Improving a minibinder against a lumazine-binding protein

The target is the lumazine-binding protein of Sphingobacterium.

Target sequence: MKTLVKTFVATAMIAISTCSMASVKPEERNLITADLAIDEYVGAMTEGQVANLDRLFTSDFNQKICGKQDLNHSRSEMIEFLKKQKGIKMNCKTTTQIVEELPDYAIAKVTMQFDGFSKTDLITLVKENGAWKISKSVNSYK

Starting binder: MKSDEELKEEAEKIVEEIEKKYGLDEKEVPPVKYKKDKTFSENVASVLYISKEMFENDDLDKEKAKKSVKLLKAVLKQ

Structure prediction before any mutation:
Amino acid sequence: MKTLVKTFVATAMIAISTCSMASVKPEERNLITADLAIDEYVGAMTEGQVANLDRLFTSDFNQKICGKQDLNHSRSEMIEFLKKQKGIKMNCKTTTQIVEELPDYAIAKVTMQFDGFSKTDLITLVKENGAWKISKSVNSYK
Amino acid sequence: MKSDEELKEEAEKIVEEIEKKYGLDEKEVPPVKYKKDKTFSENVASVLYISKEMFENDDLDKEKAKKSVKLLKAVLKQ
Repeated sequence: MKTLVKTFVATAMIAISTCSMASVKPEERNLITADLAIDEYVGAMTEGQVANLDRLFTSDFNQKICGKQDLNHSRSEMIEFLKKQKGIKMNCKTTTQIVEELPDYAIAKVTMQFDGFSKTDLITLVKENGAWKISKSVNSYK
Repeated sequence: MKSDEELKEEAEKIVEEIEKKYGLDEKEVPPVKYKKDKTFSENVASVLYISKEMFENDDLDKEKAKKSVKLLKAVLKQ
């Protein structure tokens, strides 16, 4: 998979030397489909995979927890939580289902079945500048 | 990455907190599903994750709290 960061063209030796971004560009994971973004999200939630959290969520990401109180978590709170779970592989059965998919918008349902409880996570995905990101998560526990 | 000891300590702490908040003293321990290739840490982390998340998000009631404590105690004794 090609890693691409859109700045200036850096394709030829001469062009590289003049437009050289001489920057050490980190390897990017291409989330060019909604499925890839869902897989990245599930890997973060269930496998402790935290390498790409900054690009996985939109700047206005919010998580709502359904329950007795109307609780919300910001993007930074979600990223902080996931980083604390780094490397932890959950013992759960995970299923995903794309509920709706449009060219730049998708809704998916992620169900995590633990022993004794389940978590249903309805996520909204949007495509921004060719990359799919999670913009909202609505959770319910049973 | 958390160690087995860190996970055990965190799970014991959350059990105490849940029991105190909901006035519980659960002795009955349900069996925990065990997969041959799952470690102590993976089983504890899984039950701890969902129990702690519900507790911190104020999504427990007395019945869920009882179930959480029973499952946490069960995974700690596996």

The structures and binding outcomes here are all predictions, with no laboratory measurement behind them.

1. The first design combines I50V and D59L. Binder Ile50, in the second helix, rests against the target's Phe114, Phe117 and Tyr141, and loop residue Asp59 also touches that tyrosine. The pair is expected to hurt, so the starting binder remains the running best. The model cannot place the variant reliably, leaving no contacts to explain the loss.

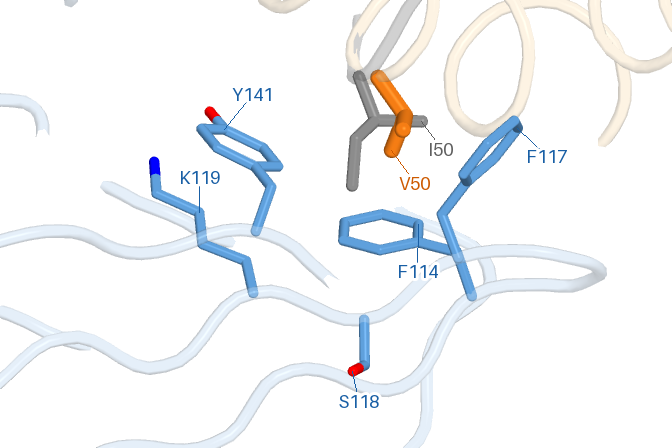
I50V near target Phe114, Phe117 and Tyr141, with the old side chain gray, the new one orange and target residues blue. Each close-up shows one of several predicted models, with close polar atoms joined by dashes; the text goes by what most predictions agree on, which may be fewer bonds.

2. Next come I14L and N57A. The binder's Ile14, in the first helix, has no lasting target contact, while Asn57, in the second, lies against target Ile65 and Leu71 and hydrogen-bonds to His73. This is a better predicted binder and becomes the running best. Ala57 forms backbone-to-backbone hydrogen bonds with target Lys68 and Gln69, and binder Asp58 and Asp59 meet the same loop. A smaller side chain may let the backbones approach, though Leu14, still out of contact, could contribute.

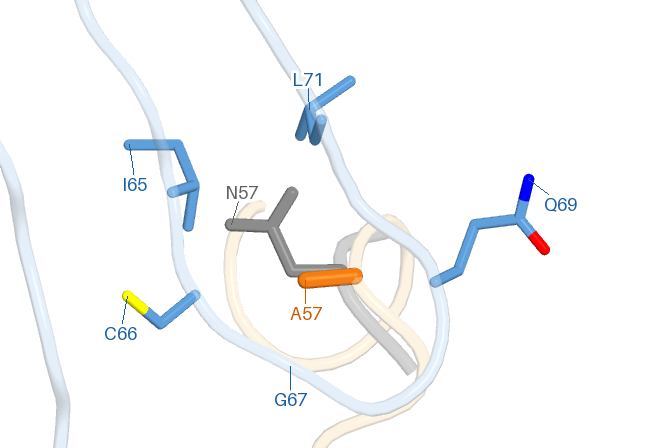
N57A near target Ile65, Gln69 and Leu71, with the old binder laid onto the new pose.

3. This design makes L7V, M54Y and D59F. On the binder, Leu7 grazes target Ile88, Met54 lies against target Phe117 and Tyr141, and Asp59 now touches target Gly67. It is less likely to bind, by the model, and is dropped. Val7 loses touch, Tyr54 adds a hydrogen bond to the backbone of target Ser118, and Phe59 meets target Tyr141 and Lys142. However, binder Ile50 leaves target Tyr141 and binder Lys67 loses its bond to target Gly116, suggesting that the new rings disturb their neighbours.

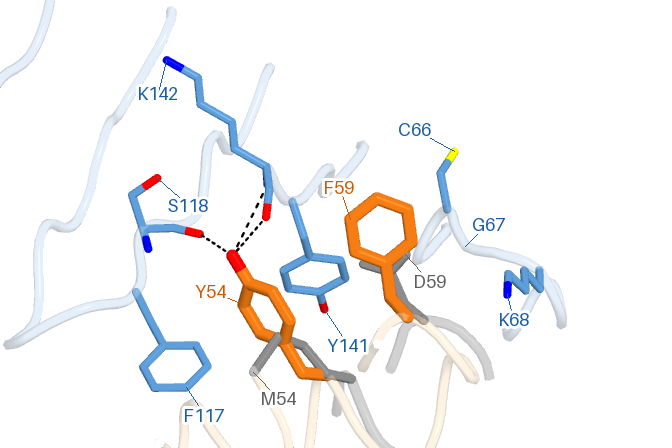
M54Y and D59F near target Gly67, Phe117, Ser118, Tyr141 and Lys142.

4. K38R and E56K alter two marginal binder contacts: Lys38 brushes target Asn91, and Glu56 brushes target Gln69 and Leu71. Together they are expected to hurt badly, and no dependable pose emerges. The charge reversal at 56, near target Lys68, is a plausible but unproven cause.

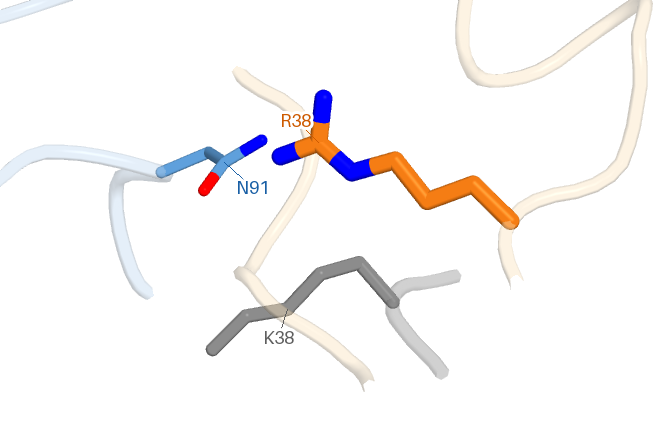
K38R near target Asn91, with the variant laid onto the earlier design's pose.

5. E53Q is paired with D59L. Binder Glu53 forms a salt bridge with target Lys119 and both touches and hydrogen-bonds to target Tyr141; Asp59 sits against target Gly67. Predicted binding is about unchanged, and the running best stands. Gln53 keeps the tyrosine contacts without the salt bridge, and Leu59 touches target Gly67 and Tyr141. Either the charge pair matters little or the leucine compensates.

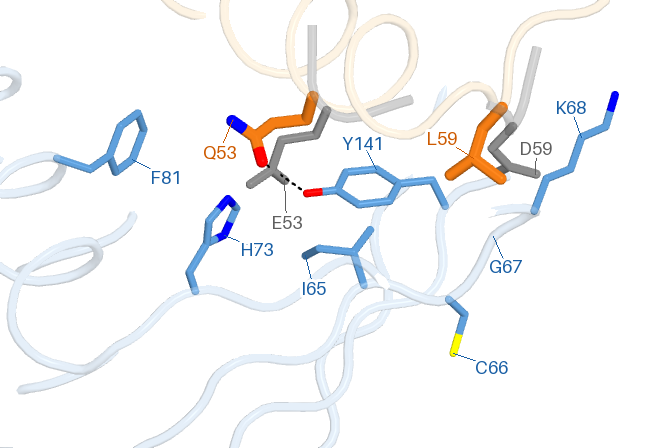
E53Q and D59L near target Ile65, Gly67, His73 and Tyr141.

6. A57E and D59P replace binder Ala57, whose backbone bonds to target Lys68 and Gln69, and Asp59, beside target Gly67. The result is a far poorer predicted binder, with no trustworthy pose. Glutamate may crowd the close backbone approach, or proline may force the binder's loop into an unsuitable shape.

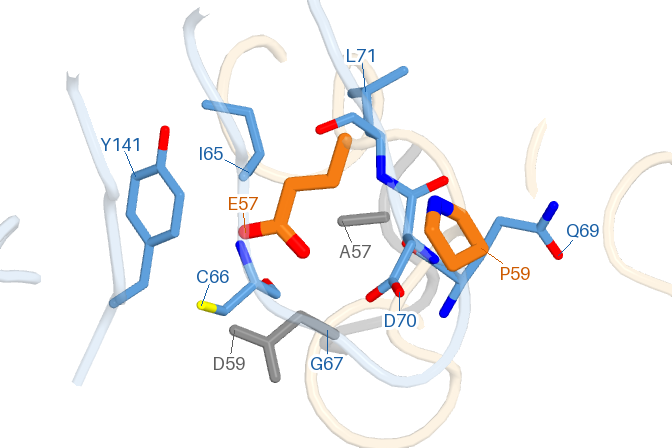
A57E and D59P near target Ile65, Gly67, Gln69 and Leu71, with the variant laid onto the earlier design's pose.

7. The next replacements are Y49V and K67A. Binder Tyr49 nestles among target Phe81, Met90, Phe114 and Lys119, hydrogen-bonding to the lysine. Binder Lys67, in the third helix, bonds to the backbone of target Gly116 and lies along Phe117. By the model, binding becomes much less likely, and the pose is uncertain. Both replacements shorten well-connected side chains, and valine probably cannot fill the space the ring occupied.

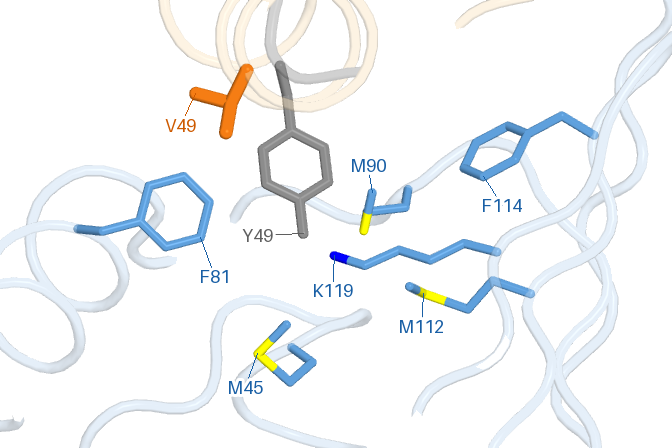
Y49V near target Phe81, Met90, Phe114 and Lys119.

8. S41K and E42Q lie early in the binder's second helix, where Ser41 skims target Ile88 and Glu42 touches target Lys89. They are expected to help, and both are carried forward. Lys41 now rests on the isoleucine, Gln42 keeps the lysine contact, and binder Tyr34 gains a hydrogen bond to target Asp115. Lysine's long hydrocarbon stem may cover the isoleucine better than serine can, although the replacements are not tested apart.

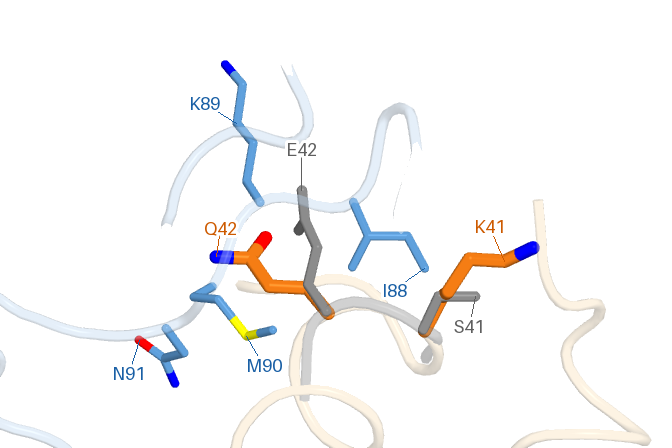
S41K and E42Q near target Ile88, Lys89, Met90 and Asn91.

9. E53Y and L71I change binder Glu53, the partner of target Lys119 and Tyr141, and binder Leu71, which touches target Asp115 from the third helix. The model finds this design less likely to bind. Tyr53 lies against target Ile65, His73 and Tyr141 but makes neither of glutamate's polar bonds, while Ile71 only grazes the target's loop around Gly116. Either change could account for the decline.

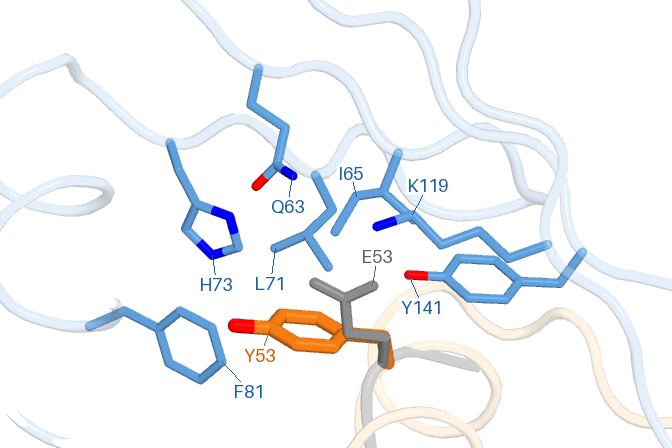
E53Y near target Ile65, His73, Lys119 and Tyr141.

10. This design carries S46Y and Y49W. Binder Ser46 hydrogen-bonds to the backbone of target Asn91 and touches Phe114, while Tyr49 sits among target Phe81, Met90, Phe114 and Lys119. The pair is expected to hurt greatly. Tyr46 meets target Phe114 and Asp115 but loses the backbone bond; Trp49 reaches target Met45 but gives up Phe114 and the bond to Lys119. Extra bulk seems a poor trade for well-placed hydroxyl groups.

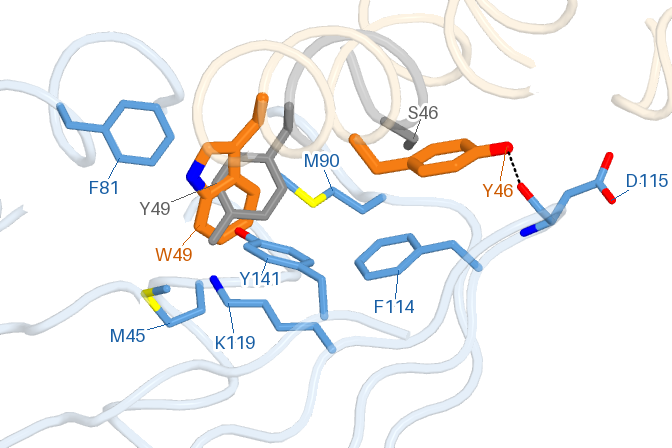
S46Y and Y49W near target Met45, Phe81, Met90, Phe114 and Lys119.

11. K2M and S68D affect binder Lys2, whose backbone bonds to that of target Lys84, and binder Ser68, which brushes target Phe117. This is a much poorer predicted binder, without a credible pose. Methionine could keep a backbone bond, so suspicion leans toward the new charge beside a nonpolar ring.

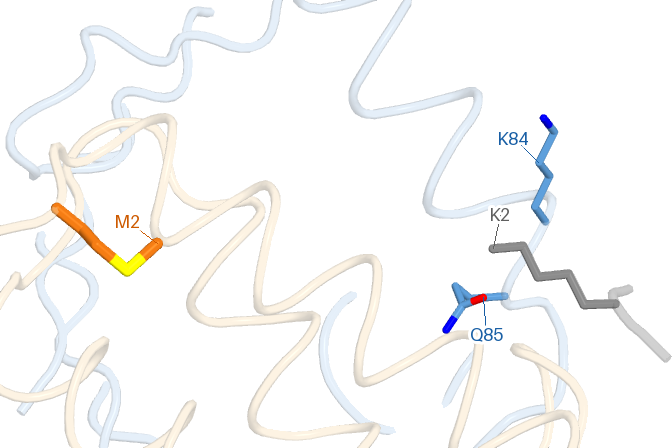
K2M near target Lys84 and Gln85, with the variant laid onto the earlier design's pose.

12. Here A45V joins E53Q and L71I. Binder Ala45 lightly touches target Gln85, Ile88 and Met90, Glu53 bonds to target Lys119 and Tyr141, and Leu71 meets target Asp115. The model rates binding far less likely. Val45 presses on target Ile88 and Met90, Gln53 makes neither polar bond, Ile71 shifts to target Phe117, and binder Tyr34 leaves target Asp115. Since Gln53 was tolerated in design 5, crowding at 45 or altered branching at 71 is more suspect.

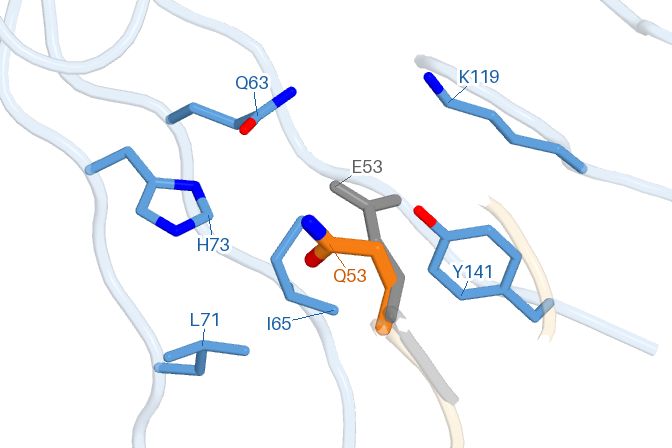
E53Q near target Ile65, His73, Lys119 and Tyr141.

13. L7Y accompanies I50V. Binder Leu7 has no persistent target contact at this stage, and Ile50 touches target Phe114, Phe117 and Tyr141. The design is a better predicted binder and takes over as the running best. Tyr7 hydrogen-bonds to target Gln85 and leans on Ile88, while Val50 keeps all of isoleucine's partners except Phe117. Tyrosine's reach plausibly supplies the gain. Valine, also present in design 1, appears acceptable in this setting.

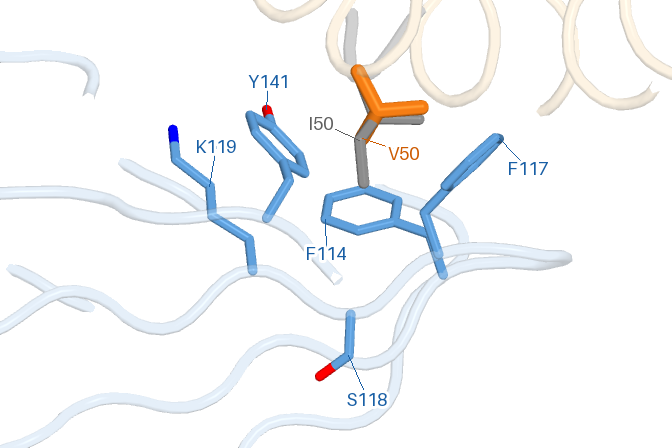
I50V near target Phe114, Phe117 and Tyr141.

14. The following design makes E19L, Q42G and D59N. On the binder, Glu19 has no regular target contact, Gln42 touches target Lys89 and bonds to its backbone, and Asp59 skims target Cys66, Gly67 and Tyr141. The combination is expected to help, giving a new running best. Leu19 stays out of contact, Gly42 makes only light contact, and Asn59 bonds to the backbone of target Cys66. Binder Tyr34 and the Lys35 backbone gain hydrogen bonds to target Asn91, and binder Lys38 reaches target Met90. Glycine may give this binder loop room to settle, though its share is not isolated.

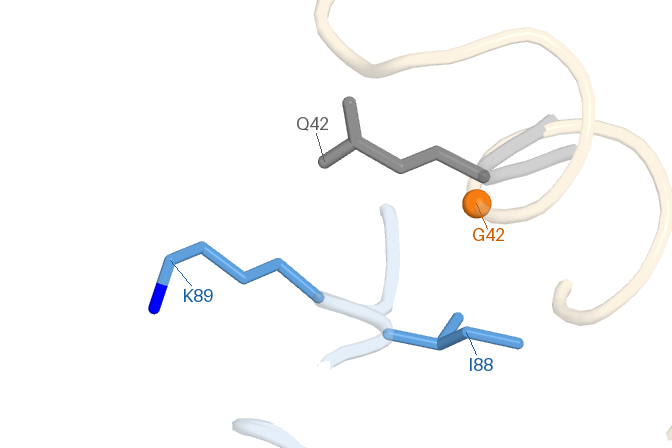
Q42G near target Ile88 and Lys89.

15. A45I and V50F replace binder Ala45, which grazes target Gln85, Ile88 and Met90, and Val50, which lies on target Phe114 and Tyr141. The outcome is a far poorer predicted binder. Ile45 presses against target Ile88 and Met90, and Phe50 adds target Phe117. The contacts alone do not explain the loss, but alongside design 12 it suggests little spare room at 45.

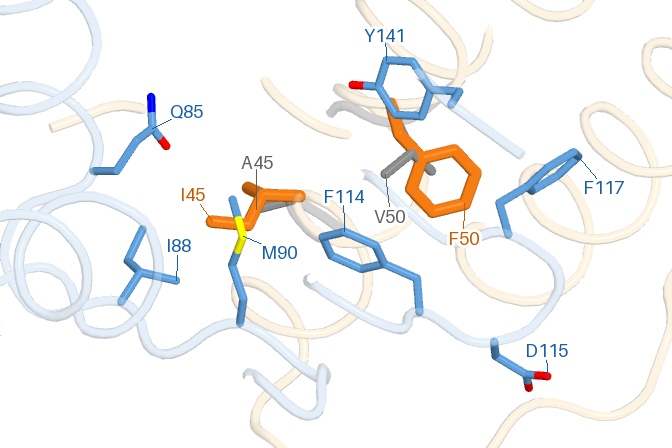
A45I and V50F near target Ile88, Met90, Phe114, Phe117 and Tyr141.

16. This design combines K38R, E53A and D58Y. Binder Lys38 touches target Met90 and Asn91, Glu53 engages target Ile65, Lys119 and Tyr141, and Asp58 lies against target Lys68 and Gln69. Little change in binding is expected, so the running best stays. Arg38 bonds to the backbone of target Met90, Tyr58 bonds to target Gln69, and Ala53 retains only its contact with target Tyr141. Gains may offset losses, but the salt bridge again looks dispensable.

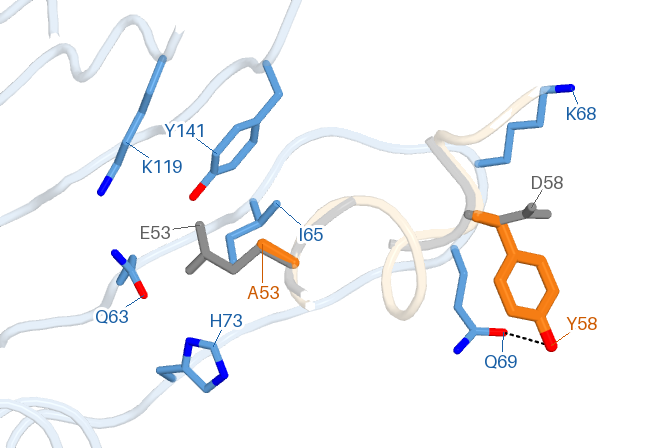
E53A and D58Y near target Lys68, Gln69, Lys119 and Tyr141.

17. Y34F is tried with V50I. Binder Tyr34 hydrogen-bonds to target Asn91 and rests on Asp115; Val50 touches target Phe114 and Tyr141. The design is less likely to bind, by the model. Ile50 regains target Phe117, but Phe34 cannot bond to the asparagine, and binder Lys35 and Lys38 lose their respective links to target Asn91 and Met90. The tyrosine hydroxyl probably steadies this whole loop.

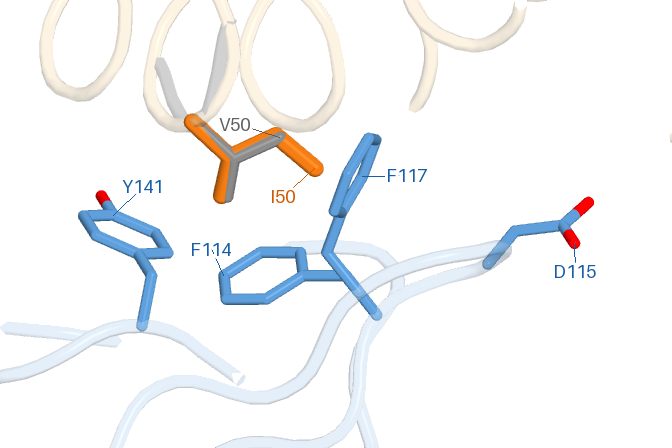
V50I near target Phe114, Phe117 and Tyr141, with the old binder laid onto the new pose.

18. Y7M, M54W and A57W come together. Binder Tyr7 engages target Gln85 and Ile88, Met54 lies on target Phe117 and Tyr141, and Ala57 touches target Ile65 and Leu71 while bonding through its backbone to Lys68 and Gln69. They are expected to hurt severely, and the model finds no convincing pose. The tryptophans may simply not fit, especially at 57, and methionine lacks tyrosine's hydroxyl.

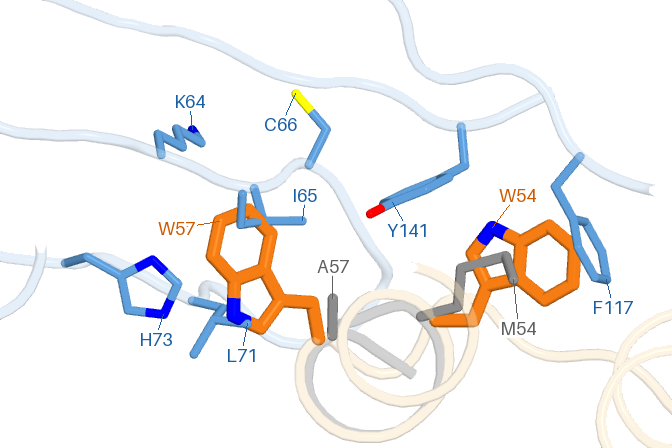
M54W and A57W near target Ile65, Leu71, Phe117 and Tyr141, with the variant laid onto the earlier design's pose.

19. Y34P, E53D and L71V alter binder Tyr34, on target Asn91 and Asp115; Glu53, on target Ile65, Lys119 and Tyr141; and Leu71, on target Asp115 and Phe117. Binding is much less likely, by the model. Pro34 loses steady contact, Asp53 keeps its other partners but not the salt bridge, and Val71 no longer reaches target Phe117. Given designs 16 and 17, losing Tyr34 seems more costly than losing the bridge, and the shorter side chain at 71 may add to the damage.

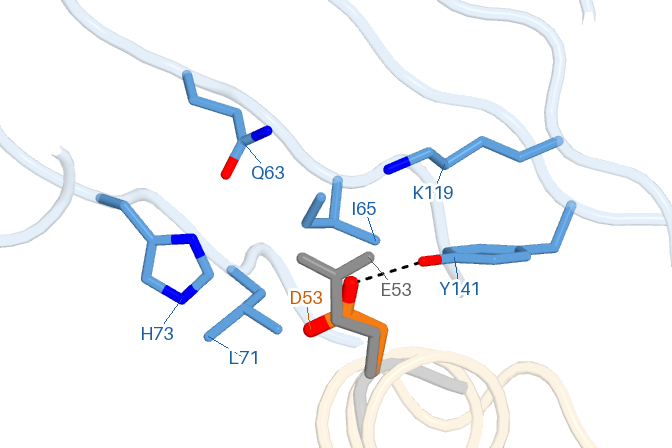
E53D near target Ile65, Lys119 and Tyr141.

Design 14 is the best overall, carrying L7Y, I14L, E19L, S41K, E42G, I50V, N57A and D59N. It is a far better predicted binder than the start, and the model is confident in its interface.

Final binder: MKSDEEYKEEAEKLVEEILKKYGLDEKEVPPVKYKKDKTFKGNVASVLYVSKEMFEADNLDKEKAKKSVKLLKAVLKQ

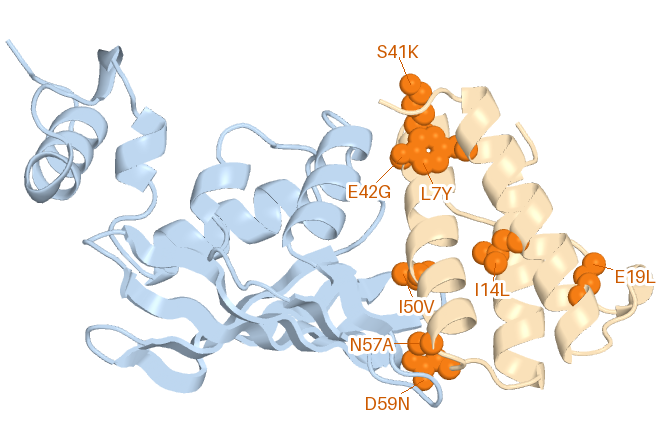
The final complex, with the target pale blue, the binder pale orange and side chains that differ from the start as orange spheres.

The predictions favor a binder whose second helix fits closely against the target's nonpolar patch of Phe81, Met90, Phe114, Phe117 and Tyr141. Binder Tyr49 supplies a ring and a hydroxyl, position 50 suits a modest branched side chain, and Met54 provides flexible packing. Small residues are preferred at binder positions 45, 46 and 57, with Ser46 and the Ala57 backbone hydrogen-bonding to the target's main chain.

Around this core, the model favors binder Tyr7 reaching target Gln85, Lys41 covering target Ile88, Tyr34 bonding to target Asn91 with Gly42 nearby, and Asn59 meeting the backbone of target Cys66. Binder Lys67 and Leu71 are worth keeping against the target's loop from Asp115 to Phe117, whereas the charge at binder position 53 appears negotiable. Since replacements were always combined, these preferences remain inferences. The predictions argue against enlarging the snug positions, shrinking Tyr49, removing the Tyr34 hydroxyl, or adding proline to the contacting loops.